Sequence edits in a minibinder designed against a Crp/Fnr family regulator

The target was a putative bacterial transcriptional regulator of the Crp/Fnr family, possibly a single domain of it.

Target sequence: MNNIPWHDIAIFTDMPDADIDKVQKIFSTLKVERGEKIINEGDLGDEMFVLVSGRVRITKSMIIQGMTLPLQELQDTRKVLATLDGSLCPLFGEMALIDRDTRSATVETLEPSEFLVTNRDRFFALVKNEPEIGCHLLTALSRRLAATVRKNNSELVKLTTALALALTRSK

Starting minibinder sequence: GRKEELRESLELLKVASATDDEHDPAFEKVFARLESAIENGDDPDEVFDEIIKVFKAEIEFTKNAHV

Co-folded model of the target and the binder:
């Protein structure tokens, strides 16, 4: 926990130092070698992670039905969603923490990596015991989710517009 | 003619994909397919059927993409 740049973690950026001291207690460190899958698509999970050192690749299955594709596209049944670098202290896994649903993607280390990890029980115990801190954290997480929804909606608009254009040309 | 139909579609799709600064790999694959089809004189009906399937798959993927 020492020398962690807590204010570089997005949900803690505006948090007073005294409150960060309390939040630190719900996190543990996890060190993982290169090439390990720390989250597997389809698993039930309840942990949230911050990558503080190293790099990870996030992938998800994609299926294109009823099409003869170039060989390269058939070999790309797993699509890369993102590559995350610990220098930016990115946070991930918060949806499974909040909603206790199956993991929607696989996360794999690309080099030796270090994470901060908490789970649903520890997180919500903090929220219950420190409701002002809890309100701050839930507000920050809600803002992250809203941004993700806006990004996905923007992408869907582009794709549906392109689909409509293609459909007008197919005949 | 039919080649011009492919060229027009390529330009319209380039405009549709340029709504922000983000690179979109799905559109890059479709652009490459259209460029190849124009060069080779591929049947536009087959090309558009392929493109429709790609966009449908990408829409479904985007609906479920999150971490």

All structures here were predicted, and every statement about binding was derived from those models rather than from measurement.

The first mutant combined K53I and E58D and was a poorer predicted binder than its parent, the starting design, which was retained. In the binder's third helix, Lys53 had rested on target Gly66, whereas Ile53 lay against Pro70. Binder Glu58 had formed a salt bridge with target Lys79 while packing on Met62 and Leu159. The shorter Asp58 kept the bridge and Leu159 but no longer reached Met62, and binder Asp24 lost its bridge to target Lys158. Shortening residue 58 may have loosened the fit, although neither edit was tested alone.

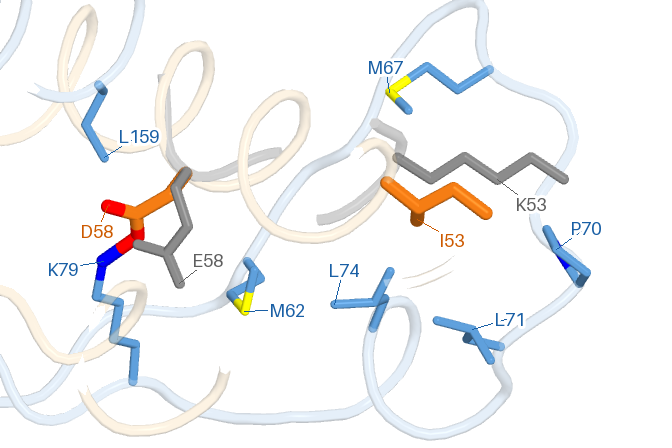
K53I and E58D near target Met62, Pro70, Lys79 and Leu159, with old side chains in gray, new ones in orange and target residues in blue. The close-ups each come from a single predicted structure, whose polar contacts are dashed; the discussion ignores those that don't recur across predictions.

With S9H and A26L, predicted binding was improved. Ser9, in the binder's first helix, had only grazed target Arg169, but the larger histidine ring lay across Leu165, Ala166 and Arg169. In the second helix, Leu26 lightly touched target Leu74 and Leu159, where alanine had made no lasting contact. Binder Lys29 also gained a salt bridge to target Glu73 and packed on Leu74. Both edits probably added useful surface, and this mutant became the parent.

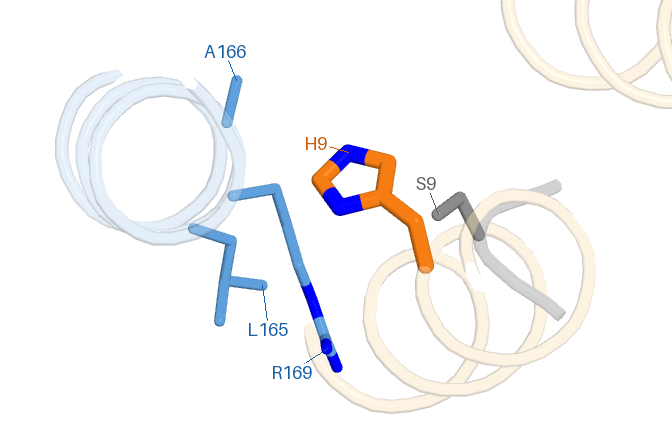
S9H beside target Leu165, Ala166 and Arg169.

F27Y and E50R left predicted binding essentially unchanged and were not kept. Binder Phe27 had packed on target Lys158 and Ala162, while Tyr27 found no stable partner. In the third helix, Arg50 gave up the glutamate's hydrogen bonds to target Thr68 for one to the Leu69 backbone. The binder shifted on the target, and new contacts, including a salt bridge from its Asp21 to target Arg57, may have offset the packing lost along its first helix.

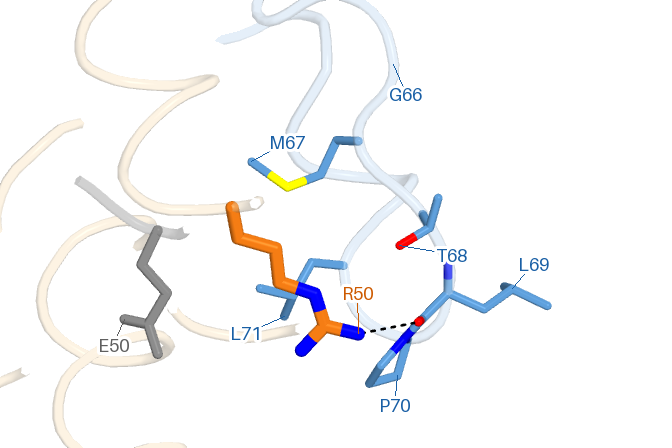
E50R beside the target loop from Gly66 to Leu71.

The mutant carrying K29E and I52L was a much poorer predicted binder, so the parent stood. Glu29 replaced the binder's salt bridge to target Glu73 with a like charge and lost the packing on Leu74. In the third helix, Ile52 had fitted against target Leu163, Ala166 and Leu167, but leucine, which branches farther from the backbone, missed Leu163. Charge repulsion, a poorer hydrophobic fit or both could have been responsible.

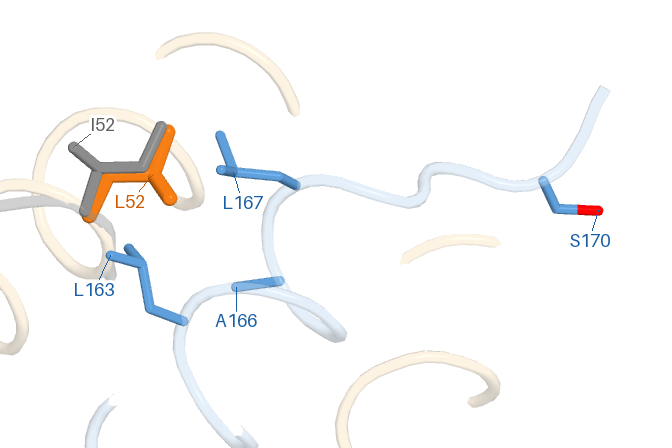
I52L against target Leu163, Ala166, Leu167 and Ser170.

R33V with H66I sharply reduced predicted binding, and the pair was discarded. Val33, in the second helix, kept the arginine's contacts with target Pro70 and Leu71 but fell short of Thr68. In the binder's tail, His66 had packed on target Met95 and Ser104 and made a backbone hydrogen bond to Ser104, whereas Ile66 merely brushed that serine. Although isoleucine has the same backbone groups, its branched side chain may have unseated the tail. Its share of the loss was not isolated.

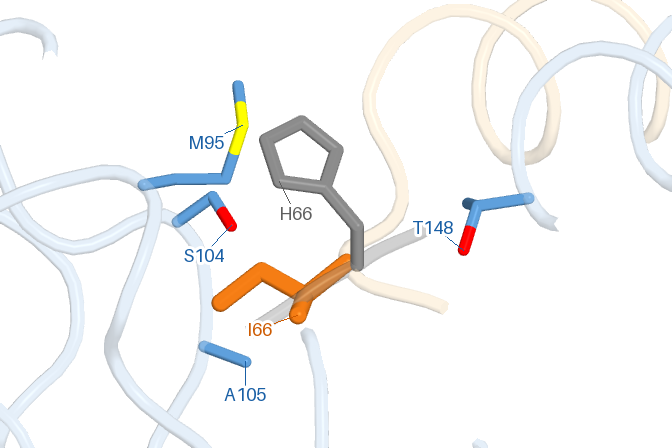
H66I near target Met95, Ser104, Ala105 and Thr148.

Predicted binding was about the same after L12Y and D20G, and the parent was kept. In the first helix, Tyr12 packed on target Arg169 in place of the leucine's partner, Leu165. Gly20, in the following loop, removed both a salt bridge to target Lys158 and an unfavorable approach to Glu155. Each edit thus seemed to trade a benefit against a cost.

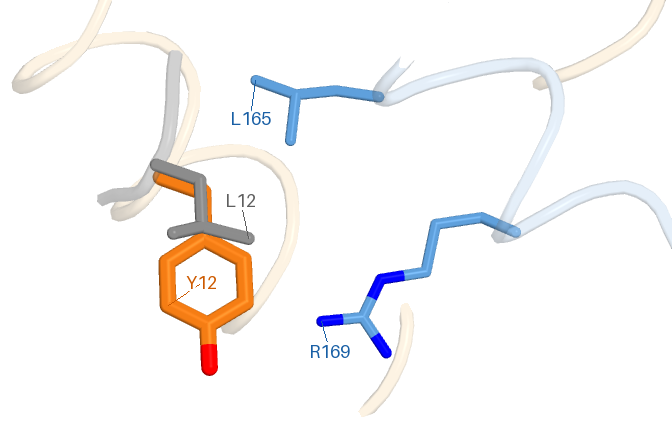
L12Y beside target Leu165 and Arg169.

The single edit A57M gave a poorer predicted binder and was rejected. Ala57, in the third helix, had packed on target Ile64, and methionine reached Met62 as well. However, binder Glu58 lost its own contact with Met62, and binder Asn64 lost a backbone hydrogen bond to target Ser104. The longer side chain apparently displaced useful interactions in making its own.

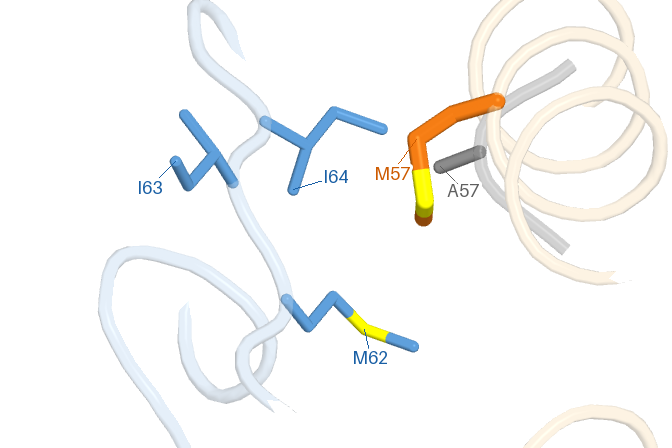
A57M against target Met62, Ile63 and Ile64.

When F48W and I51M were introduced into the third helix, predicted binding was greatly reduced, and neither was carried forward. Trp48 extended the phenylalanine's contact with target Arg169 to Ala166 and Ser170, while Met51 lost the isoleucine's faint contact with Ala166. The binder's Leu12 and Leu13 came away from target Leu165 and Ala162. The bulky indole may have wedged the helices apart, but the contacts did not clearly account for so large a decline.

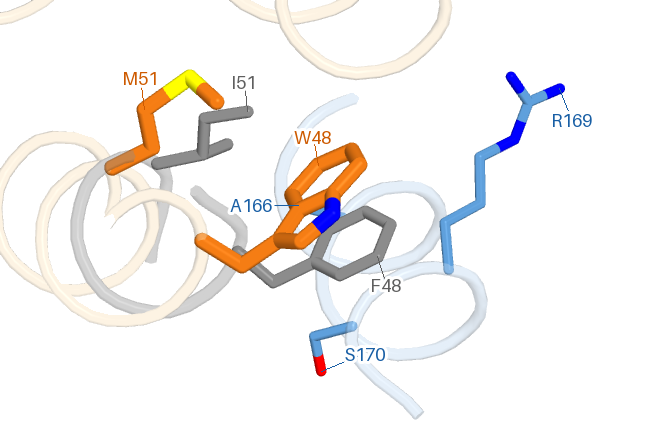
F48W and I51M near target Ala166, Arg169 and Ser170.

F48H together with E58Q produced a better predicted binder, which became the new parent. His48 exchanged the phenylalanine's packing on target Arg169 for a hydrogen bond to the Ala166 backbone. Gln58 gave up the salt bridge to target Lys79 but, being as long as glutamate, packed on Met62, Lys79 and Leu159. Binder Asp24 took over the bridge to Lys79 and escaped the like charge of target Glu155. Reach therefore seemed more important than charge at position 58, though the gain could not be assigned to either edit.

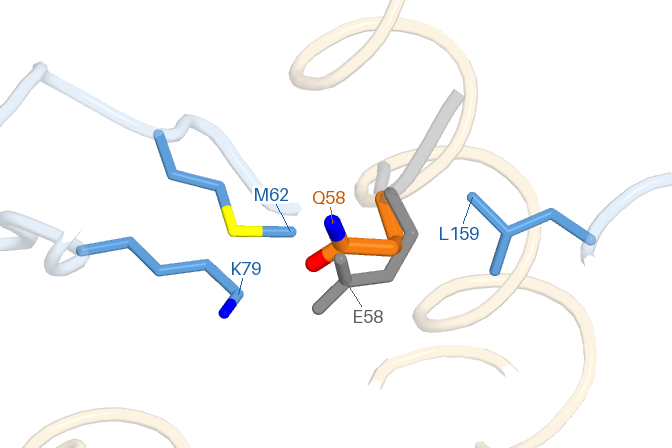
E58Q among target Met62, Lys79 and Leu159.

Adding L12V and K63M reduced predicted binding, and the parent remained. The smaller Val12 touched target Ala162 instead of Leu165, while Met63, late in the third helix, packed on target Leu156 as lysine had. Binder Gln58 and Thr62 lost their packing on target Lys79 and Leu159, respectively. Since tyrosine at position 12 had also left Leu165 without a net penalty, a wider reseating of the binder was a more plausible cause than that contact alone.

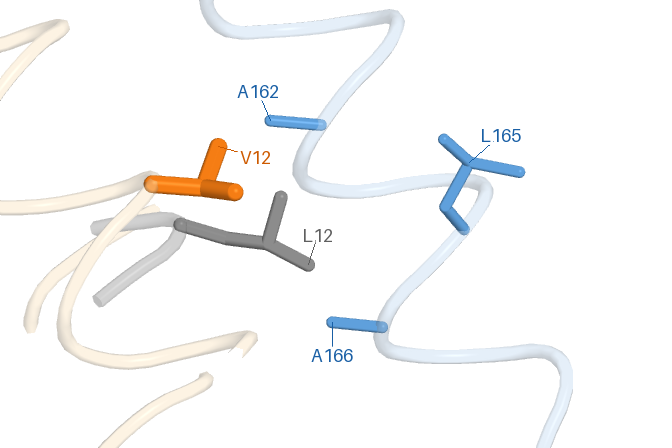
L12V near target Ala162, Leu165 and Ala166.

F27D on its own improved predicted binding, and the mutant replaced the parent. By this stage, binder Phe27 lay against target Met62 and Lys79. Aspartate relinquished Met62 but stayed on Lys79 and formed a salt bridge with it. Binder Asp24 swapped its own bridge for a hydrogen bond to the backbone of target Val80, and binder Gln58 gained a hydrogen bond to Lys79. This polar network around the lysine apparently outweighed the loss of the aromatic ring and of the hydrogen bonds between binder Glu50 and target Thr68.

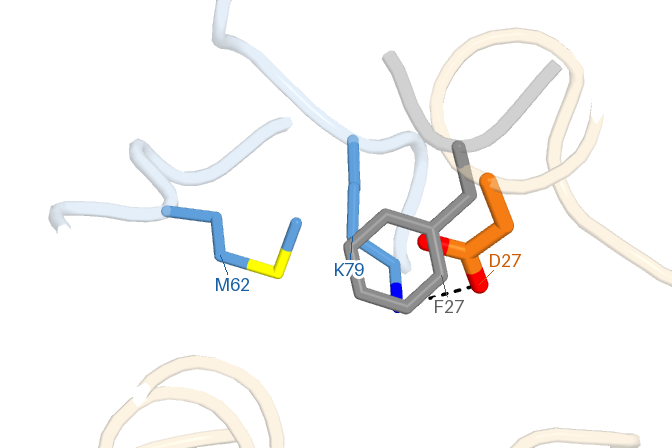
F27D beside target Met62 and Lys79.

H9N made no appreciable difference to predicted binding and was not adopted. Binder His9 had come to rest on target Ala166 and Ser170, and asparagine kept only Ala166. Hydrogen bonds from binder His48 and Val67 were lost as others formed from Glu50 and Lys53. The histidine ring was evidently dispensable in this parent.

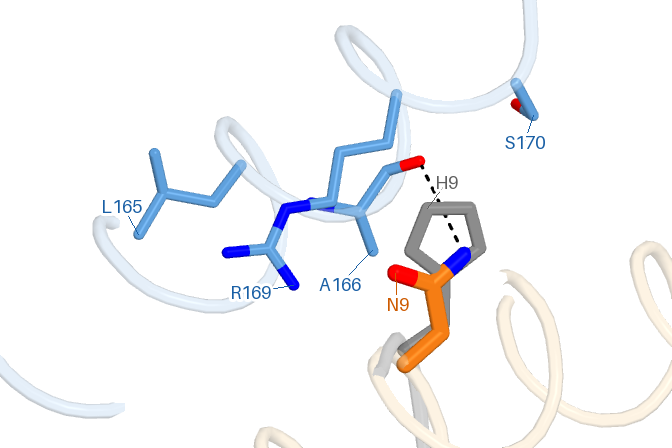
H9N near target Leu165, Ala166, Arg169 and Ser170.

The loop edits T19I and D24N left predicted binding at the level of the parent, which was retained. Ile19 packed on target Lys79 and Leu81, where threonine had had no steady partner, but the binder's Ile59 and Thr62 lost contact with target Thr160 and Glu155. Asn24 preserved the aspartate's hydrogen bond to the backbone of target Val80, suggesting that this role needed no charge.

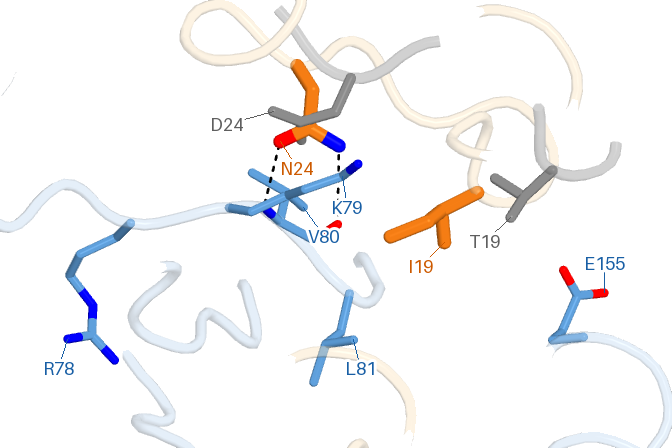
T19I and D24N near target Lys79, Val80 and Leu81.

For V30I with K53N, predicted binding was unchanged, and the edits were set aside. In the second helix, Ile30 packed on target Ile64 and Leu74 instead of Leu69, exchanging one hydrophobic patch for another. Binder Asn53 hydrogen bonded to the backbone of target Gln65, which lysine had hardly touched. Such a bond, possibly in competition with water, may have been worth little.

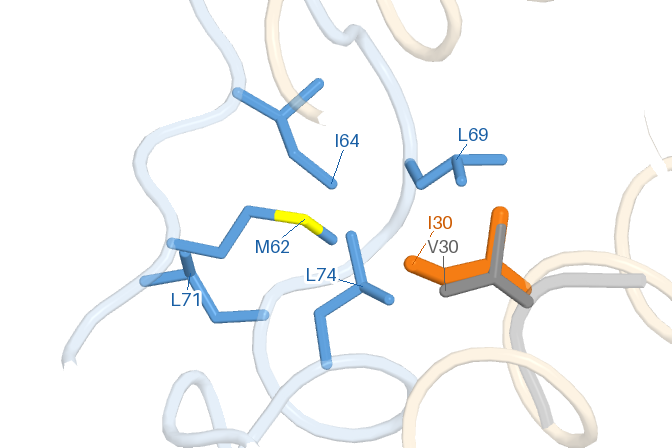
V30I among target Ile64, Leu69 and Leu74.

The K29Y mutant was neither a better nor a poorer predicted binder, and the parent stayed. Binder Lys29, no longer bridged to target Glu73, had packed on Leu74. Tyrosine maintained that packing and added a hydrogen bond to the Pro70 backbone. Position 29 thus appeared not to need a positive charge in this parent.

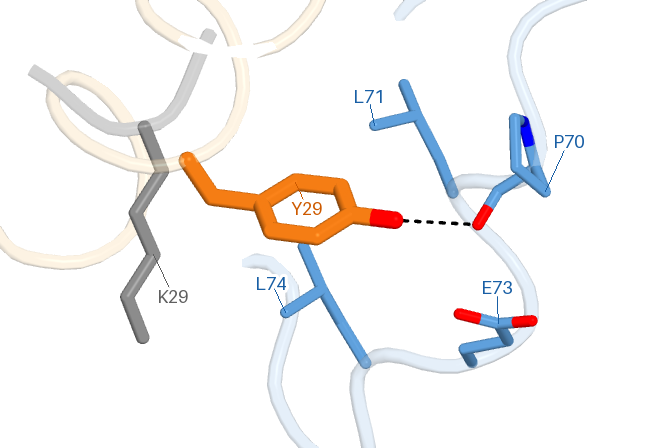
K29Y beside target Pro70, Glu73 and Leu74.

E5D and K63F had no clear effect on predicted binding and were not kept. Near the start of the first helix, Asp5 lost the glutamate's marginal contacts with target Arg169 and Ser170. Binder Phe63 packed on target Leu156, as lysine and methionine had, so that contact seemed open to quite different large side chains.

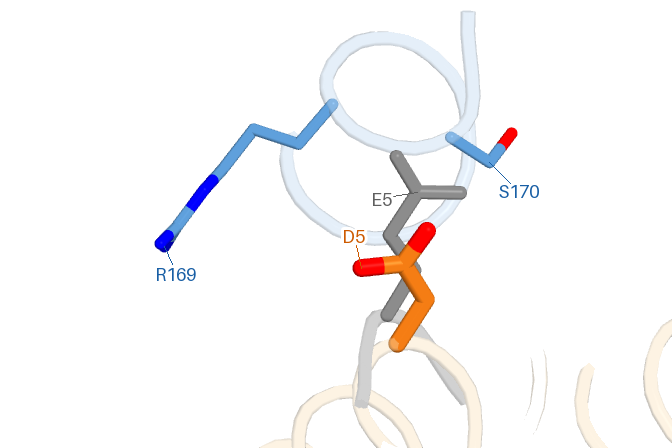
E5D near target Arg169 and Ser170.

The best design overall was the F27D mutant, which also carried S9H, A26L, F48H and E58Q. It was a far better predicted binder than the starting design, and its interface was modelled with confidence.

Final minibinder sequence: GRKEELREHLELLKVASATDDEHDPLDEKVFARLESAIENGDDPDEVHDEIIKVFKAQIEFTKNAHV

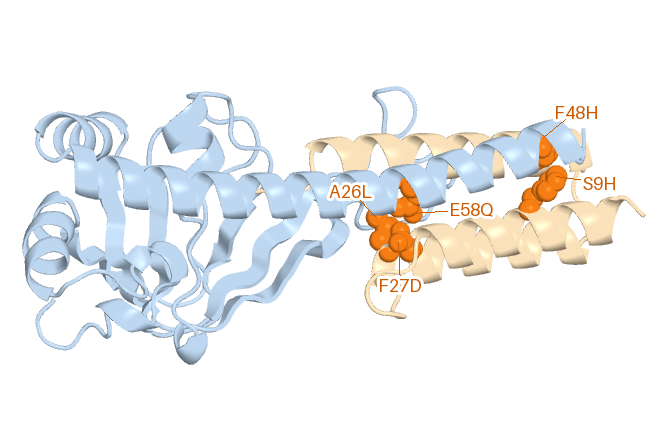
The final complex, with the target in pale blue, the binder in pale orange and side chains that differ from the start as orange spheres.

Taken together, the predictions favored a binder whose third helix covered the target helix running from Leu156 to Leu167. Hydrophobic Ile52, Phe55 and Ile59 carried that surface, supported by Leu12 and Ala16 from the first helix. Binder Phe61 lay on target residues Lys60 to Met62, Lys79 and Leu81, and Leu26 also reached Met62. In the tail, binder His66 and Val67 joined packing on target Met95, Ile58, Phe92 and Val107 with backbone hydrogen bonds to Ser104 and Gly93. Several of these binder positions were never varied, so their importance was inferred from contacts alone.

Around target Lys79, the models favored polar partners: an acidic residue at binder position 27, a side chain of glutamine's length at 58, and a hydrogen bond from 24 to the Val80 backbone. They preferred alanine to methionine at 57 and accommodated histidine at 48, while positions 5, 9, 30 and 63 tolerated some change. The predictions argued against added bulk at 57 and, less certainly because the edits came in pairs, against tryptophan at 48, aspartate at 58, glutamate at 29, leucine at 52, valine at 12 and isoleucine at 66.